Designing a minibinder against a Rieske domain-containing protein

The binder covers a surface of strands, loops and short helical stretches on its target, a Rieske domain-containing protein from Prevotellaceae.

Target sequence: MAVLLMATACSTDPEFSAWPCRFVYDNGLHLDQTLATATNSMSRGIFCHITESVRQGAKYLVFTNSDGLSSTQRETAAESESHYQLGLSNGIIVGYQTFNTTPNGGFIAYDAQCPNCVRNGNSLGSSKYIIQMDHKGMATCPTCKRQYMLNNRGIVVNGGKDDHKLEQYALVNCTGPTGVVSVFSRQ

The starting binder has 63 residues: SVEKKKEELKKMGDKEFFKEFTKYMVKMFLAGKLSDDDGYELMELNQEYIEKHNISEIPKYLN

The predicted pose of the binder on its target:
Amino acid sequence: MAVLLMATACSTDPEFSAWPCRFVYDNGLHLDQTLATATNSMSRGIFCHITESVRQGAKYLVFTNSDGLSSTQRETAAESESHYQLGLSNGIIVGYQTFNTTPNGGFIAYDAQCPNCVRNGNSLGSSKYIIQMDHKGMATCPTCKRQYMLNNRGIVVNGGKDDHKLEQYALVNCTGPTGVVSVFSRQ
Amino acid sequence: SVEKKKEELKKMGDKEFFKEFTKYMVKMFLAGKLSDDDGYELMELNQEYIEKHNISEIPKYLN
């Protein structure tokens, strides 16, 4: 029991995830409105799910926000060569929390994987563990049905004392809806 | 060098810091010149600056 906790709790700050994340995106170049809504501190409580896909040899970022919008942006050559790491299994969620304004003005980034399913399944991630956002700041795992409060650091609703909150990335920067979003895991 | 730039950034006032940090981070990341360690260190510097200077929202400093 204790050995598993030492092996899975990582060697970093336990509040923040060591799952891989390395993402810098200049929305001043792309003006993507799905992302812009979630990166605007004046529209708090709207979150954007970010994934990368490959179609016919080109890389794309796919944005889906909790306000019901979605969009796809082809990566520039420079972006493709930067080799984004979008969490454990191709997916992160970013946005401004409604009431929690510190640190970073309340801007927060989560891994899109249900942390409890990943741990319980001895998995490196799965499409069936991708949490599904609603328009009220909740995200639900389609497999285990746990619900997470996006506006409250990803804590699980009705969970037991041993249930994990969403994996949160420590190093975030957001300069506005037509600015830069950066999300890095702390090492 | 990233170390030289970090020292320059530490001396800047709030508005200048966030403008220059953001510009430098994007430039270096997209040029492929940012090692993983350098990226983490720059992001740590940004976080330390925010905390030390009690910054509420970065966009308020970028006009």
């Amino acid at each position: 029991m204790a050995v598993l906790l030492m092996a899975t709790a990582c060697s970093t700050d336990p509040e923040f995830s060591a799952w891989p994340c390395r993402f810098v995106y200049d929305n001043g170049l792309h003006l993507d409105q799905t992302l812009a809504t979630a990166t605007n501190s004046m529209s708090r409580g709207i979150f954007c799910h970010i994934t990368e896909s490959v179609r016919q040899g080109a890389k794309y970022l796919v944005f889906t926000n909790s306000d019901g919008l979605s969009s796809t942006q082809r990566e520039t050559a420079a972006e493709s060569e930067s080799h984004y790491q979008l969490g454990l299994s191709n997916g992160i969620i970013v946005g401004y929390q409604t009431f929690n304004t510190t640190p970073n003005g309340g801007f927060i980034a989560y891994d899109a994987q249900c942390p409890n399913c990943v741990r319980n399944g001895n998995s490196l991630g799965s499409s069936k563990y991708i949490i599904q956002m609603d328009h009220k700041g909740m995200a639900t795992c389609p497999t285990c049905k746990r619900q997470y409060m996006l506006n409250n650091r990803g804590i699980v609703v009705n969970g037991g004392k041993d249930d994990h909150k969403l994996e949160q990335y420590a190093l975030v920067n957001c300069t506005g809806p037509t600015g830069v979003v950066s999300v890095f895991s702390r090492q | 060098s990233v170390e030289k730039k970090k020292e320059e950034l530490k001396k800047m006032g709030d508005k200048e810091f966030f403008k220059e940090f953001t510009k430098y981070m994007v430039k270096m990341f997209l040029a492929g010149k940012l090692s993983d360690d350098d990226g983490y260190e720059l992001m740590e510097l940004n976080q330390e600056y925010i905390e030390k200077h009690n910054i509420s929202e970065i966009p308020k400093y970028l006009n």

Every structure here comes from a model, and every effect on binding is predicted from those structures rather than measured. Each candidate is made from the best design so far, the parent, and compared with it. All substitutions are in the binder.

1. Problem: Binder Leu30, in helix 2, rests on target Ala78 and Glu79, and Leu62, in the tail loop, lies against target Thr175. What does L30V+L62M do? Solution: Predicted binding is greatly reduced. Met62 still meets target Thr175, but Val30 reaches only Ala78. The shorter valine may cover the target helix less well, although either substitution could be responsible.

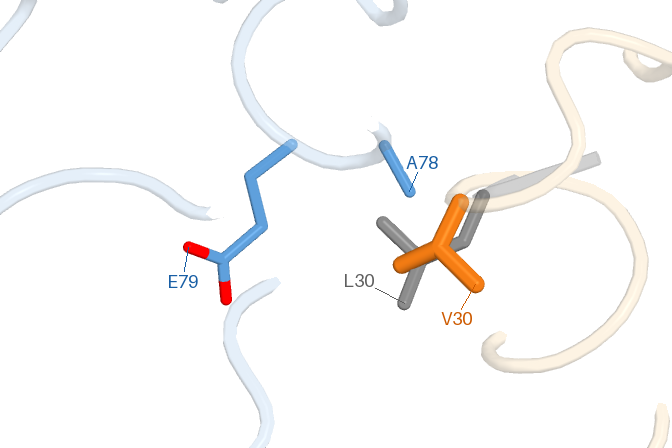
L30V beside target Ala78 and Glu79, with the old side chain gray, the new one orange and target residues blue, as in all close-ups. In every panel, a dashed line is a polar contact in that particular model; some don't hold up in repeat predictions, and the text doesn't count them.

2. Problem: Ile58, in the binder's tail, leans on target Thr175. How does I58P fare? Solution: Predicted affinity falls sharply, and the model cannot place the binder reliably. Proline restricts the backbone, which may not suit the tail in this parent.

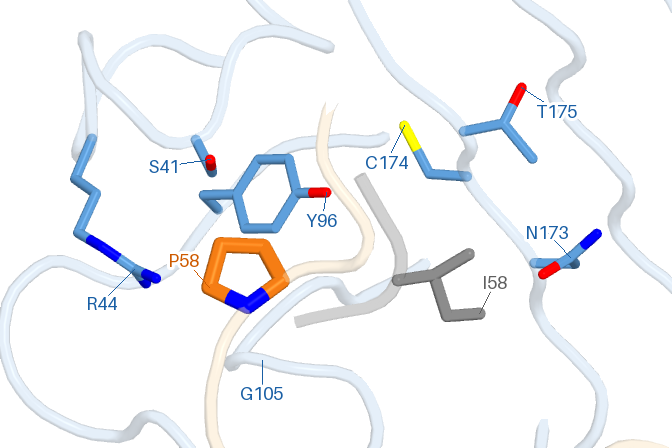
I58P, overlaid on the parent's pose, near target Ser41, Tyr96 and Thr175.

3. Problem: Binder Phe21 grazes target Asn173, Tyr40 lies against target Phe184 and Gln187, and binder Pro59 and Leu62 flank target Thr175. What follows from F21S+Y40F+P59K+L62V? Solution: The predicted effect is strongly negative. No dependable pose emerges, so contacts cannot show which substitution is at fault.

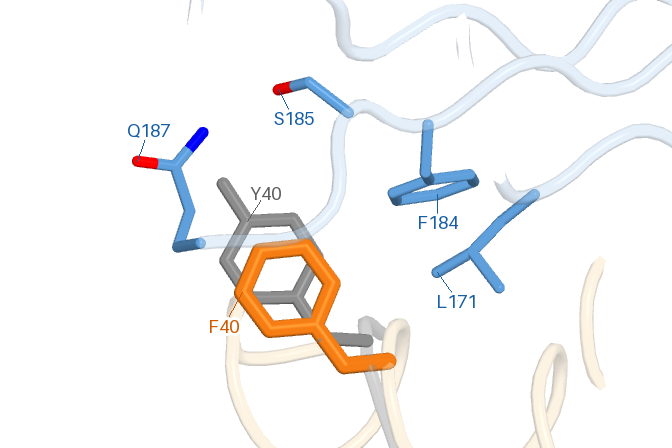
Y40F with target Leu171, Phe184, Ser185 and Gln187.

4. Problem: Binder Phe29 nestles among target Arg22, Val24, Ser82, Tyr84 and Phe184, while Phe21 skims target Asn173. Binder Asp36 and Glu44 form salt bridges with target Arg22 and Arg186 respectively, and Glu44 also touches Leu171. What about F21E+F29E+D36L+E44R? Solution: Predicted binding is much reduced, and the pose is uncertain. Putting a charge into Phe29's largely nonpolar site is a plausible cause, but it is not tested separately.

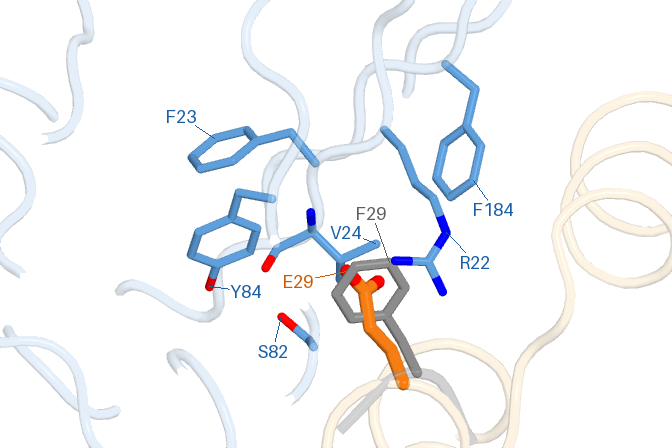
F29E, overlaid on the parent's pose, among target Arg22, Val24, Tyr84 and Phe184.

5. Problem: Binder Phe21, in helix 2, only brushes target Asn173. What happens with F21H alone? Solution: Predicted affinity falls. His21 makes no lasting target contact, and the salt bridge from binder Glu57 to target Arg44 disappears. Phenylalanine may support the binder's own fold, which would fit the earlier candidates carrying serine or glutamate here.

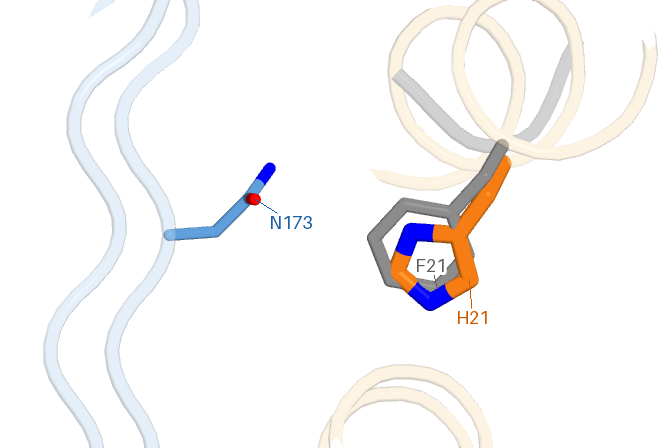
F21H near target Asn173.

6. Problem: Binder Glu44, in helix 3, touches target Leu171 and pairs with Arg186. What is the effect of E44V? Solution: Predicted binding is improved, and this candidate becomes the parent. Val44 keeps the contact with target Leu171, while binder Tyr40 trades target Phe184 for Leu171 and Arg186. The salt bridge goes, as does binder Gln47's hydrogen bond to target Asn104. A nonpolar neighbor probably suits the leucine well enough to outweigh those losses.

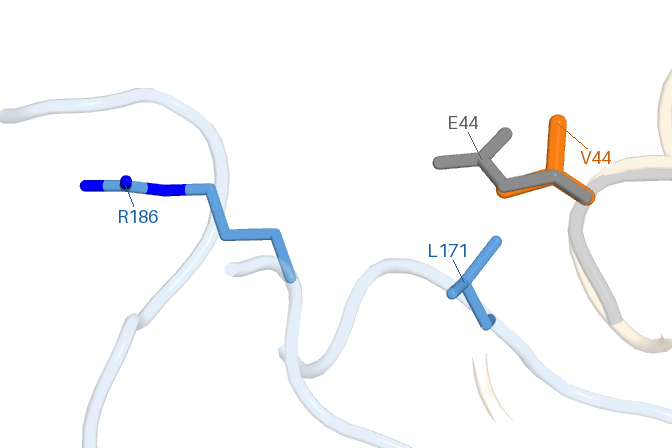
E44V beside target Leu171 and Arg186.

7. Problem: Binder Ile58 sits against target Thr175, while Lys60 has no stable partner on the target. How does I58P+K60Q compare? Solution: The predicted effect is negative. Pro58 moves to target Asn104, and Gln60 hydrogen-bonds to target Ser41, Tyr96 and the Thr39 backbone. Binder Pro59 leaves target Thr175. Rearranging the tail may cost more than the new bonds repay.

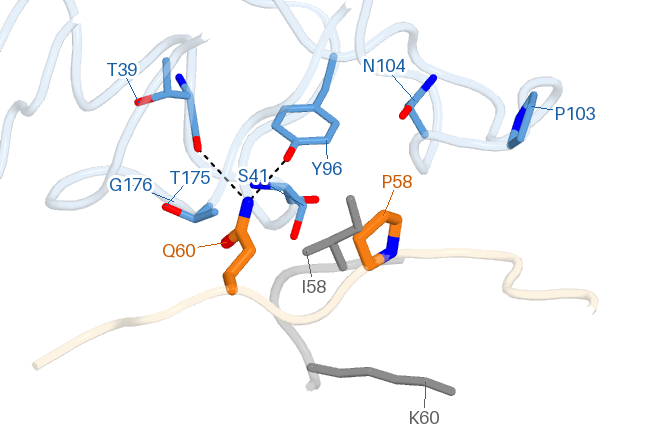
K60Q and I58P, with the old binder overlaid on the new pose, near target Thr39, Ser41, Tyr96 and Asn104.

8. Problem: Binder Phe29 fills the site lined by target Arg22, Val24, Ser82, Tyr84 and Phe184. What does F29Y do there? Solution: Predicted affinity drops steeply, with no trustworthy pose. Tyrosine adds only a hydroxyl, so the site probably demands a close match in shape and polarity.

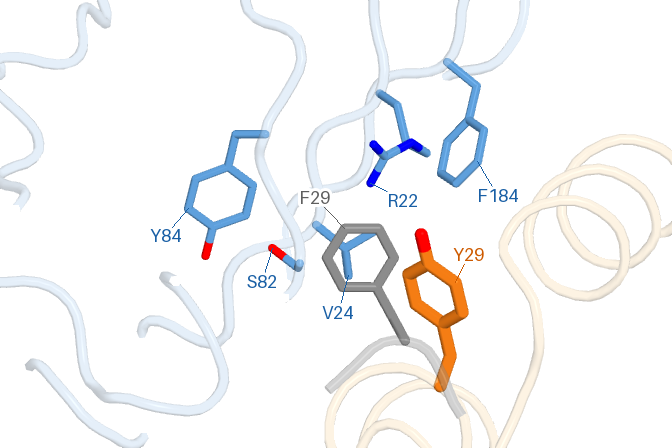
F29Y among target Arg22, Val24, Ser82, Tyr84 and Phe184.

9. Problem: Binder Thr22, in helix 2, contacts target Val180, and Ile58 contacts target Thr175. What comes of T22D+I58P? Solution: Predicted affinity rises, and both substitutions are carried forward. Asp22 stays against target Val180 and hydrogen-bonds to Asn173 and Thr175, while Pro58 makes only glancing contact. Binder Phe29 leaves target Phe184 but gains a backbone hydrogen bond to Ser82. Since I58P fared poorly before, aspartate is the likelier source of the gain, though it is never tried alone.

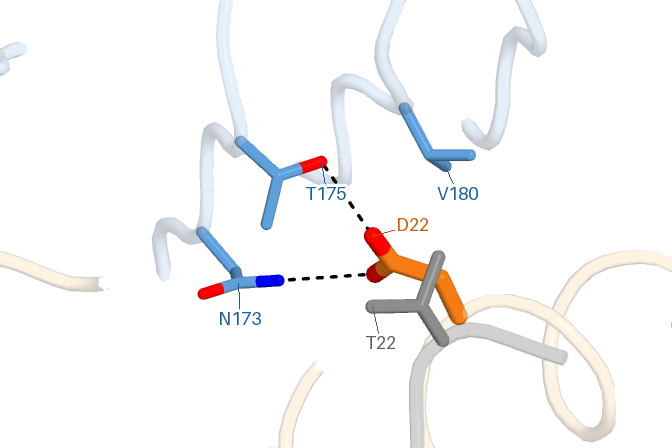
T22D with target Asn173, Thr175 and Val180.

10. Problem: Binder Tyr40 lies along target Leu171, Arg186 and Gln187. In the binder's tail, Ser56 bonds backbone to backbone with target Gly105, Lys60 grazes target Ser41 and Thr175, and Tyr61 hydrogen-bonds to that threonine. What does Y40R+S56T+K60Q+Y61F bring? Solution: The predicted effect is positive, making this the new parent. Arg40 keeps the tyrosine's partners and adds a hydrogen bond to the target Gln187 backbone. Thr56's backbone bonds to target Asn100, and Phe61 settles on target Met42. Gln60 hydrogen-bonds to target Asn40 and Ser41 and lies across Thr175, Gly176 and Pro177. The tail seems better anchored, but no single substitution can take the credit.

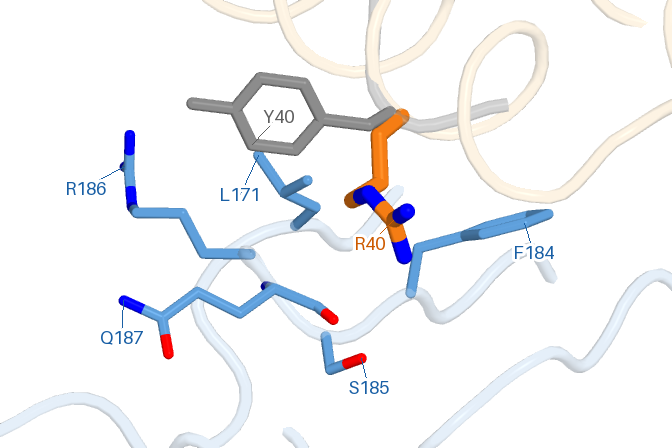
Y40R beside target Leu171, Arg186 and Gln187.

11. Problem: Binder Asp36 pairs with target Arg22, Asn46 touches target Asn173, Pro58 now rests on target Ser41 and Tyr96, and Phe61 covers target Met42. How does D36L+N46Q+P58D+F61Y perform? Solution: Predicted binding is reduced. Leu36 lies against target Arg22 and Phe184, while Gln46 and Asp58 hydrogen-bond to target Asn173 and Ser41 respectively. Tyr61 hardly reaches target Met42, and binder Thr56 and Gln60 lose their bonds to target Asn100 and Asn40. A looser tail may explain the decline.

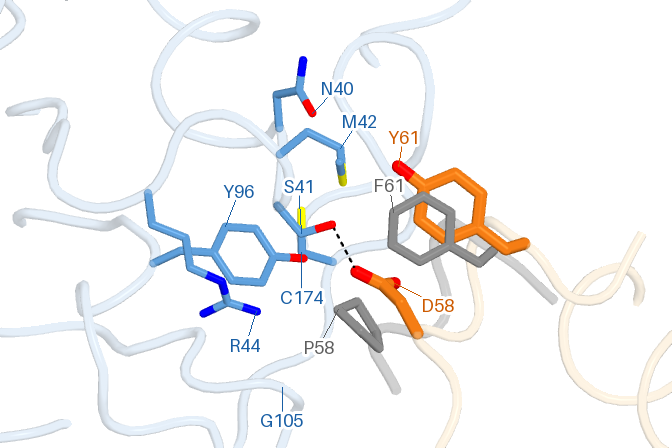
P58D and F61Y near target Ser41, Met42 and Tyr96.

12. Problem: Binder Asp22 hydrogen-bonds to target Asn173 and Thr175 and touches Val180. What changes with D22H? Solution: Predicted affinity falls a long way. His22 keeps the bond to target Asn173 but not to Thr175, and binder Gln60 loses target Asn40 and Pro177. The bulkier ring apparently cannot reproduce aspartate's bridging geometry.

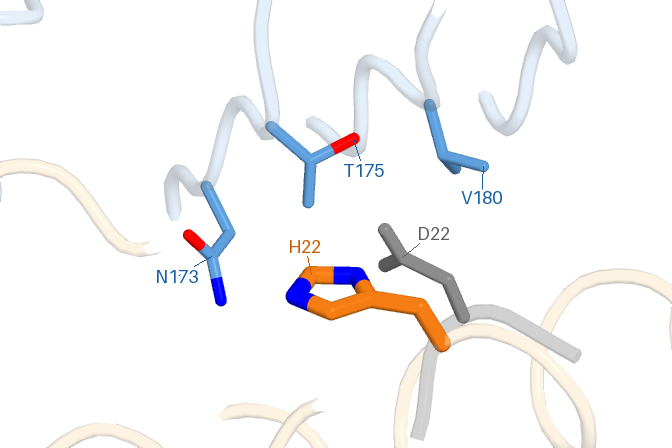
D22H with target Asn173, Thr175 and Val180.

13. Problem: Binder Val26, in helix 2, sits against target Asp26 and Val180. What is the result of V26M? Solution: Predicted binding is essentially unchanged, so the parent stays. Met26 also reaches target Val24 and Tyr25, while target Glu79 passes from binder Leu30 to Phe29. There seems to be room for a longer side chain, but little reward for it.

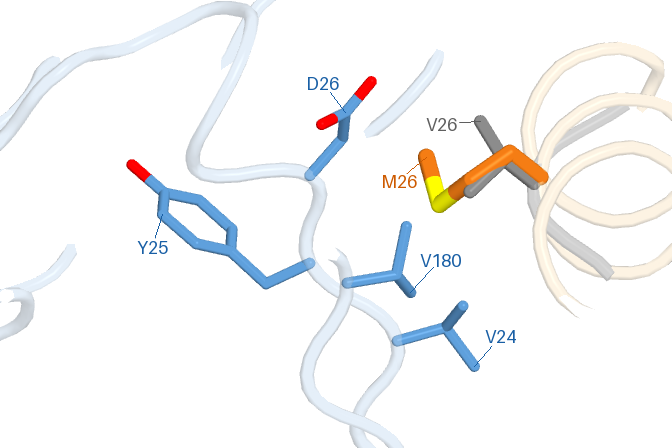
V26M against target Val24, Tyr25, Asp26 and Val180.

14. Problem: Binder Asp22 bridges target Asn173 and Thr175, and Phe29 contacts target Arg22, Val24, Ser82 and Tyr84. Where does D22E+F29L lead? Solution: The predicted effect is large and negative. Glu22 bonds to target Thr175 but not Asn173, and Leu29 retains only target Val24 and Ser82. The glutamate may be too long and the leucine too small, though their shares cannot be separated.

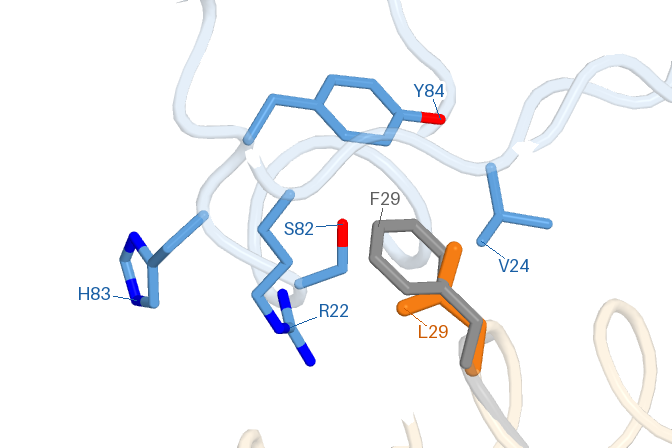
F29L among target Arg22, Val24, Ser82 and Tyr84.

15. Problem: Binder Asp36, in helix 3, forms a salt bridge with target Arg22. What does D36L do by itself? Solution: Predicted affinity holds about level, and the parent is kept. Leu36 lies against target Arg22 and Phe184, so nonpolar contact may compensate for the lost charge pair. This suggests that the decline in candidate 11 involves its other substitutions.

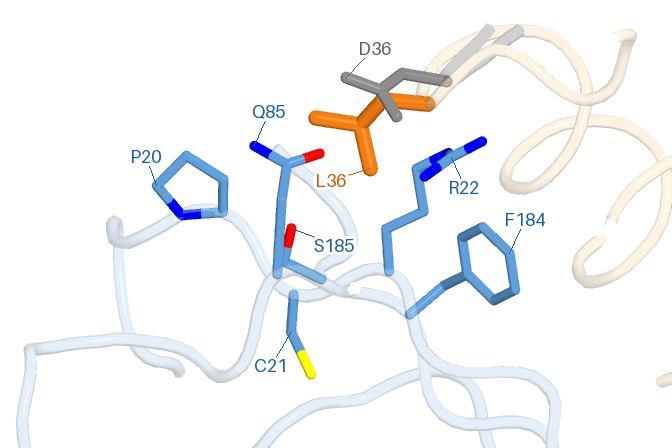
D36L near target Arg22, Phe184 and Ser185.

16. Problem: Binder Asp22 bonds to target Asn173 and Thr175, Val26 touches target Asp26 and Val180, Asp36 pairs with target Arg22, and Pro58 meets target Ser41 and Tyr96. What about D22E+V26I+D36Q+P58F? Solution: Predicted binding is sharply reduced. Ile26 adds target Val24, and Gln36 hydrogen-bonds to target Ser185 and the Cys21 backbone. However, Glu22 again misses target Asn173, and Phe58 shifts to target Asn104, Asn173 and Cys174. Since positions 26 and 36 have tolerated other changes, suspicion falls on 22 and 58.

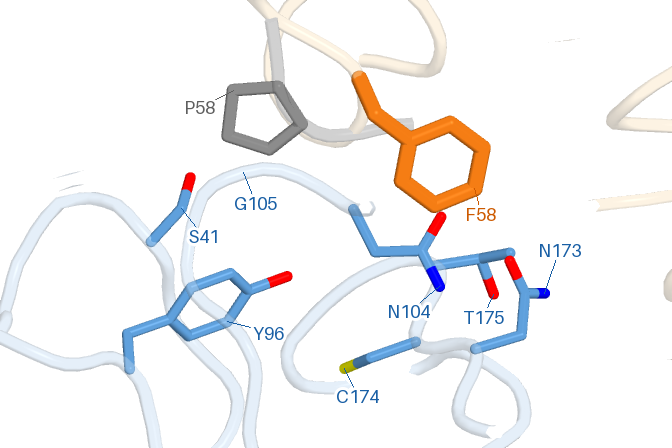
P58F near target Ser41, Tyr96, Asn104, Asn173 and Cys174.

17. Problem: Binder Phe29 occupies its site by target Val24 and Tyr84, Gly39 skims target Phe184, Asn46 touches target Asn173, and Gln60 bonds to target Asn40 and Ser41. How does F29G+G39L+N46L+Q60E fare? Solution: Predicted affinity falls heavily, and the pose shifts. Leu39 and Leu46 contact target Phe184 and Asn173 respectively, but Gly29 leaves its site nearly empty and Glu60 keeps only target Gly176. Losing both the ring and the tail's hydrogen bonds probably unseats the binder.

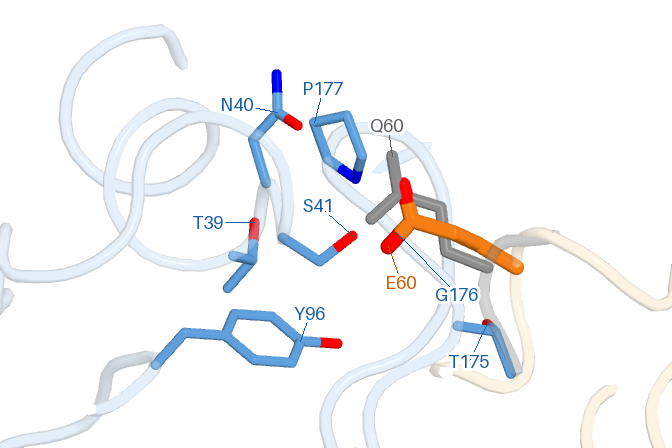
Q60E near target Asn40, Ser41, Thr175, Gly176 and Pro177.

18. Problem: Binder Phe18, in helix 2, lightly touches target Asn173 and Thr175, and Gly32, in the following loop, brushes target Ser82. What does F18H+G32Q do? Solution: The predicted effect is strongly negative, and the binder adopts a different pose. His18 has no steady partner on the target, and Gln32 just reaches target Asn173. Such faint contacts do not explain the result, and a disturbed binder core or turn may be involved.

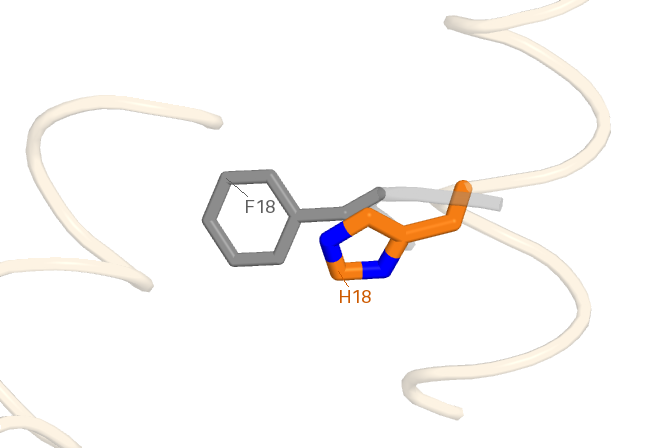
F18H, with the old binder overlaid on the new pose and no target residue close enough to draw.

The best design is candidate 10, which carries T22D+Y40R+E44V+S56T+I58P+K60Q+Y61F. Its modelled interface is confident, and its predicted binding is greatly improved over the start.

Final sequence: SVEKKKEELKKMGDKEFFKEFDKYMVKMFLAGKLSDDDGRELMVLNQEYIEKHNITEPPQFLN

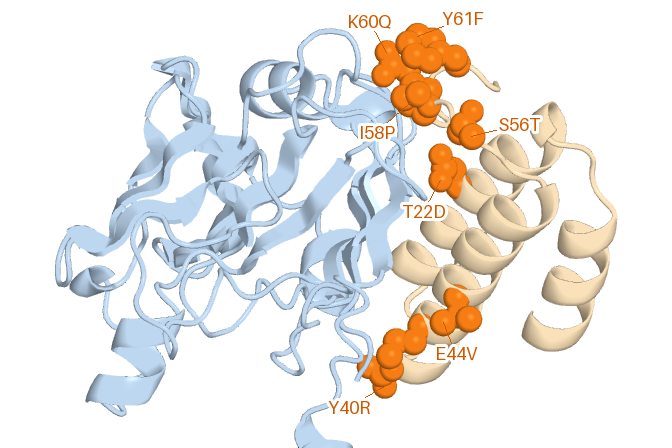
The final complex, with the target pale blue, the binder pale orange and side chains that differ from the start as orange spheres.

On binder helix 2, the predictions favor phenylalanine at 29, fitted among target Arg22, Val24, Ser82 and Tyr84, and a short aspartate at 22, bridging target Asn173 and Thr175. Binder Met25, Val26 and Leu30 supply the surrounding packing, with methionine also accepted at 26.

On helix 3, they favor nonpolar side chains, Met43 and Val44, against target Leu171. Position 36 accepts aspartate or leucine beside target Arg22. Arginine at 40 and a tail with Pro58, Gln60 and Phe61, spread over target Asn40, Ser41 and Met42, are favored only as parts of combinations.

The predictions argue against replacing binder Phe29, even with tyrosine, against histidine or glutamate at 22, and against polar replacements for Phe21, despite its slight contact with the target. Proline at 58 depends on its context, and extra contacts alone do not guarantee a rise in predicted affinity.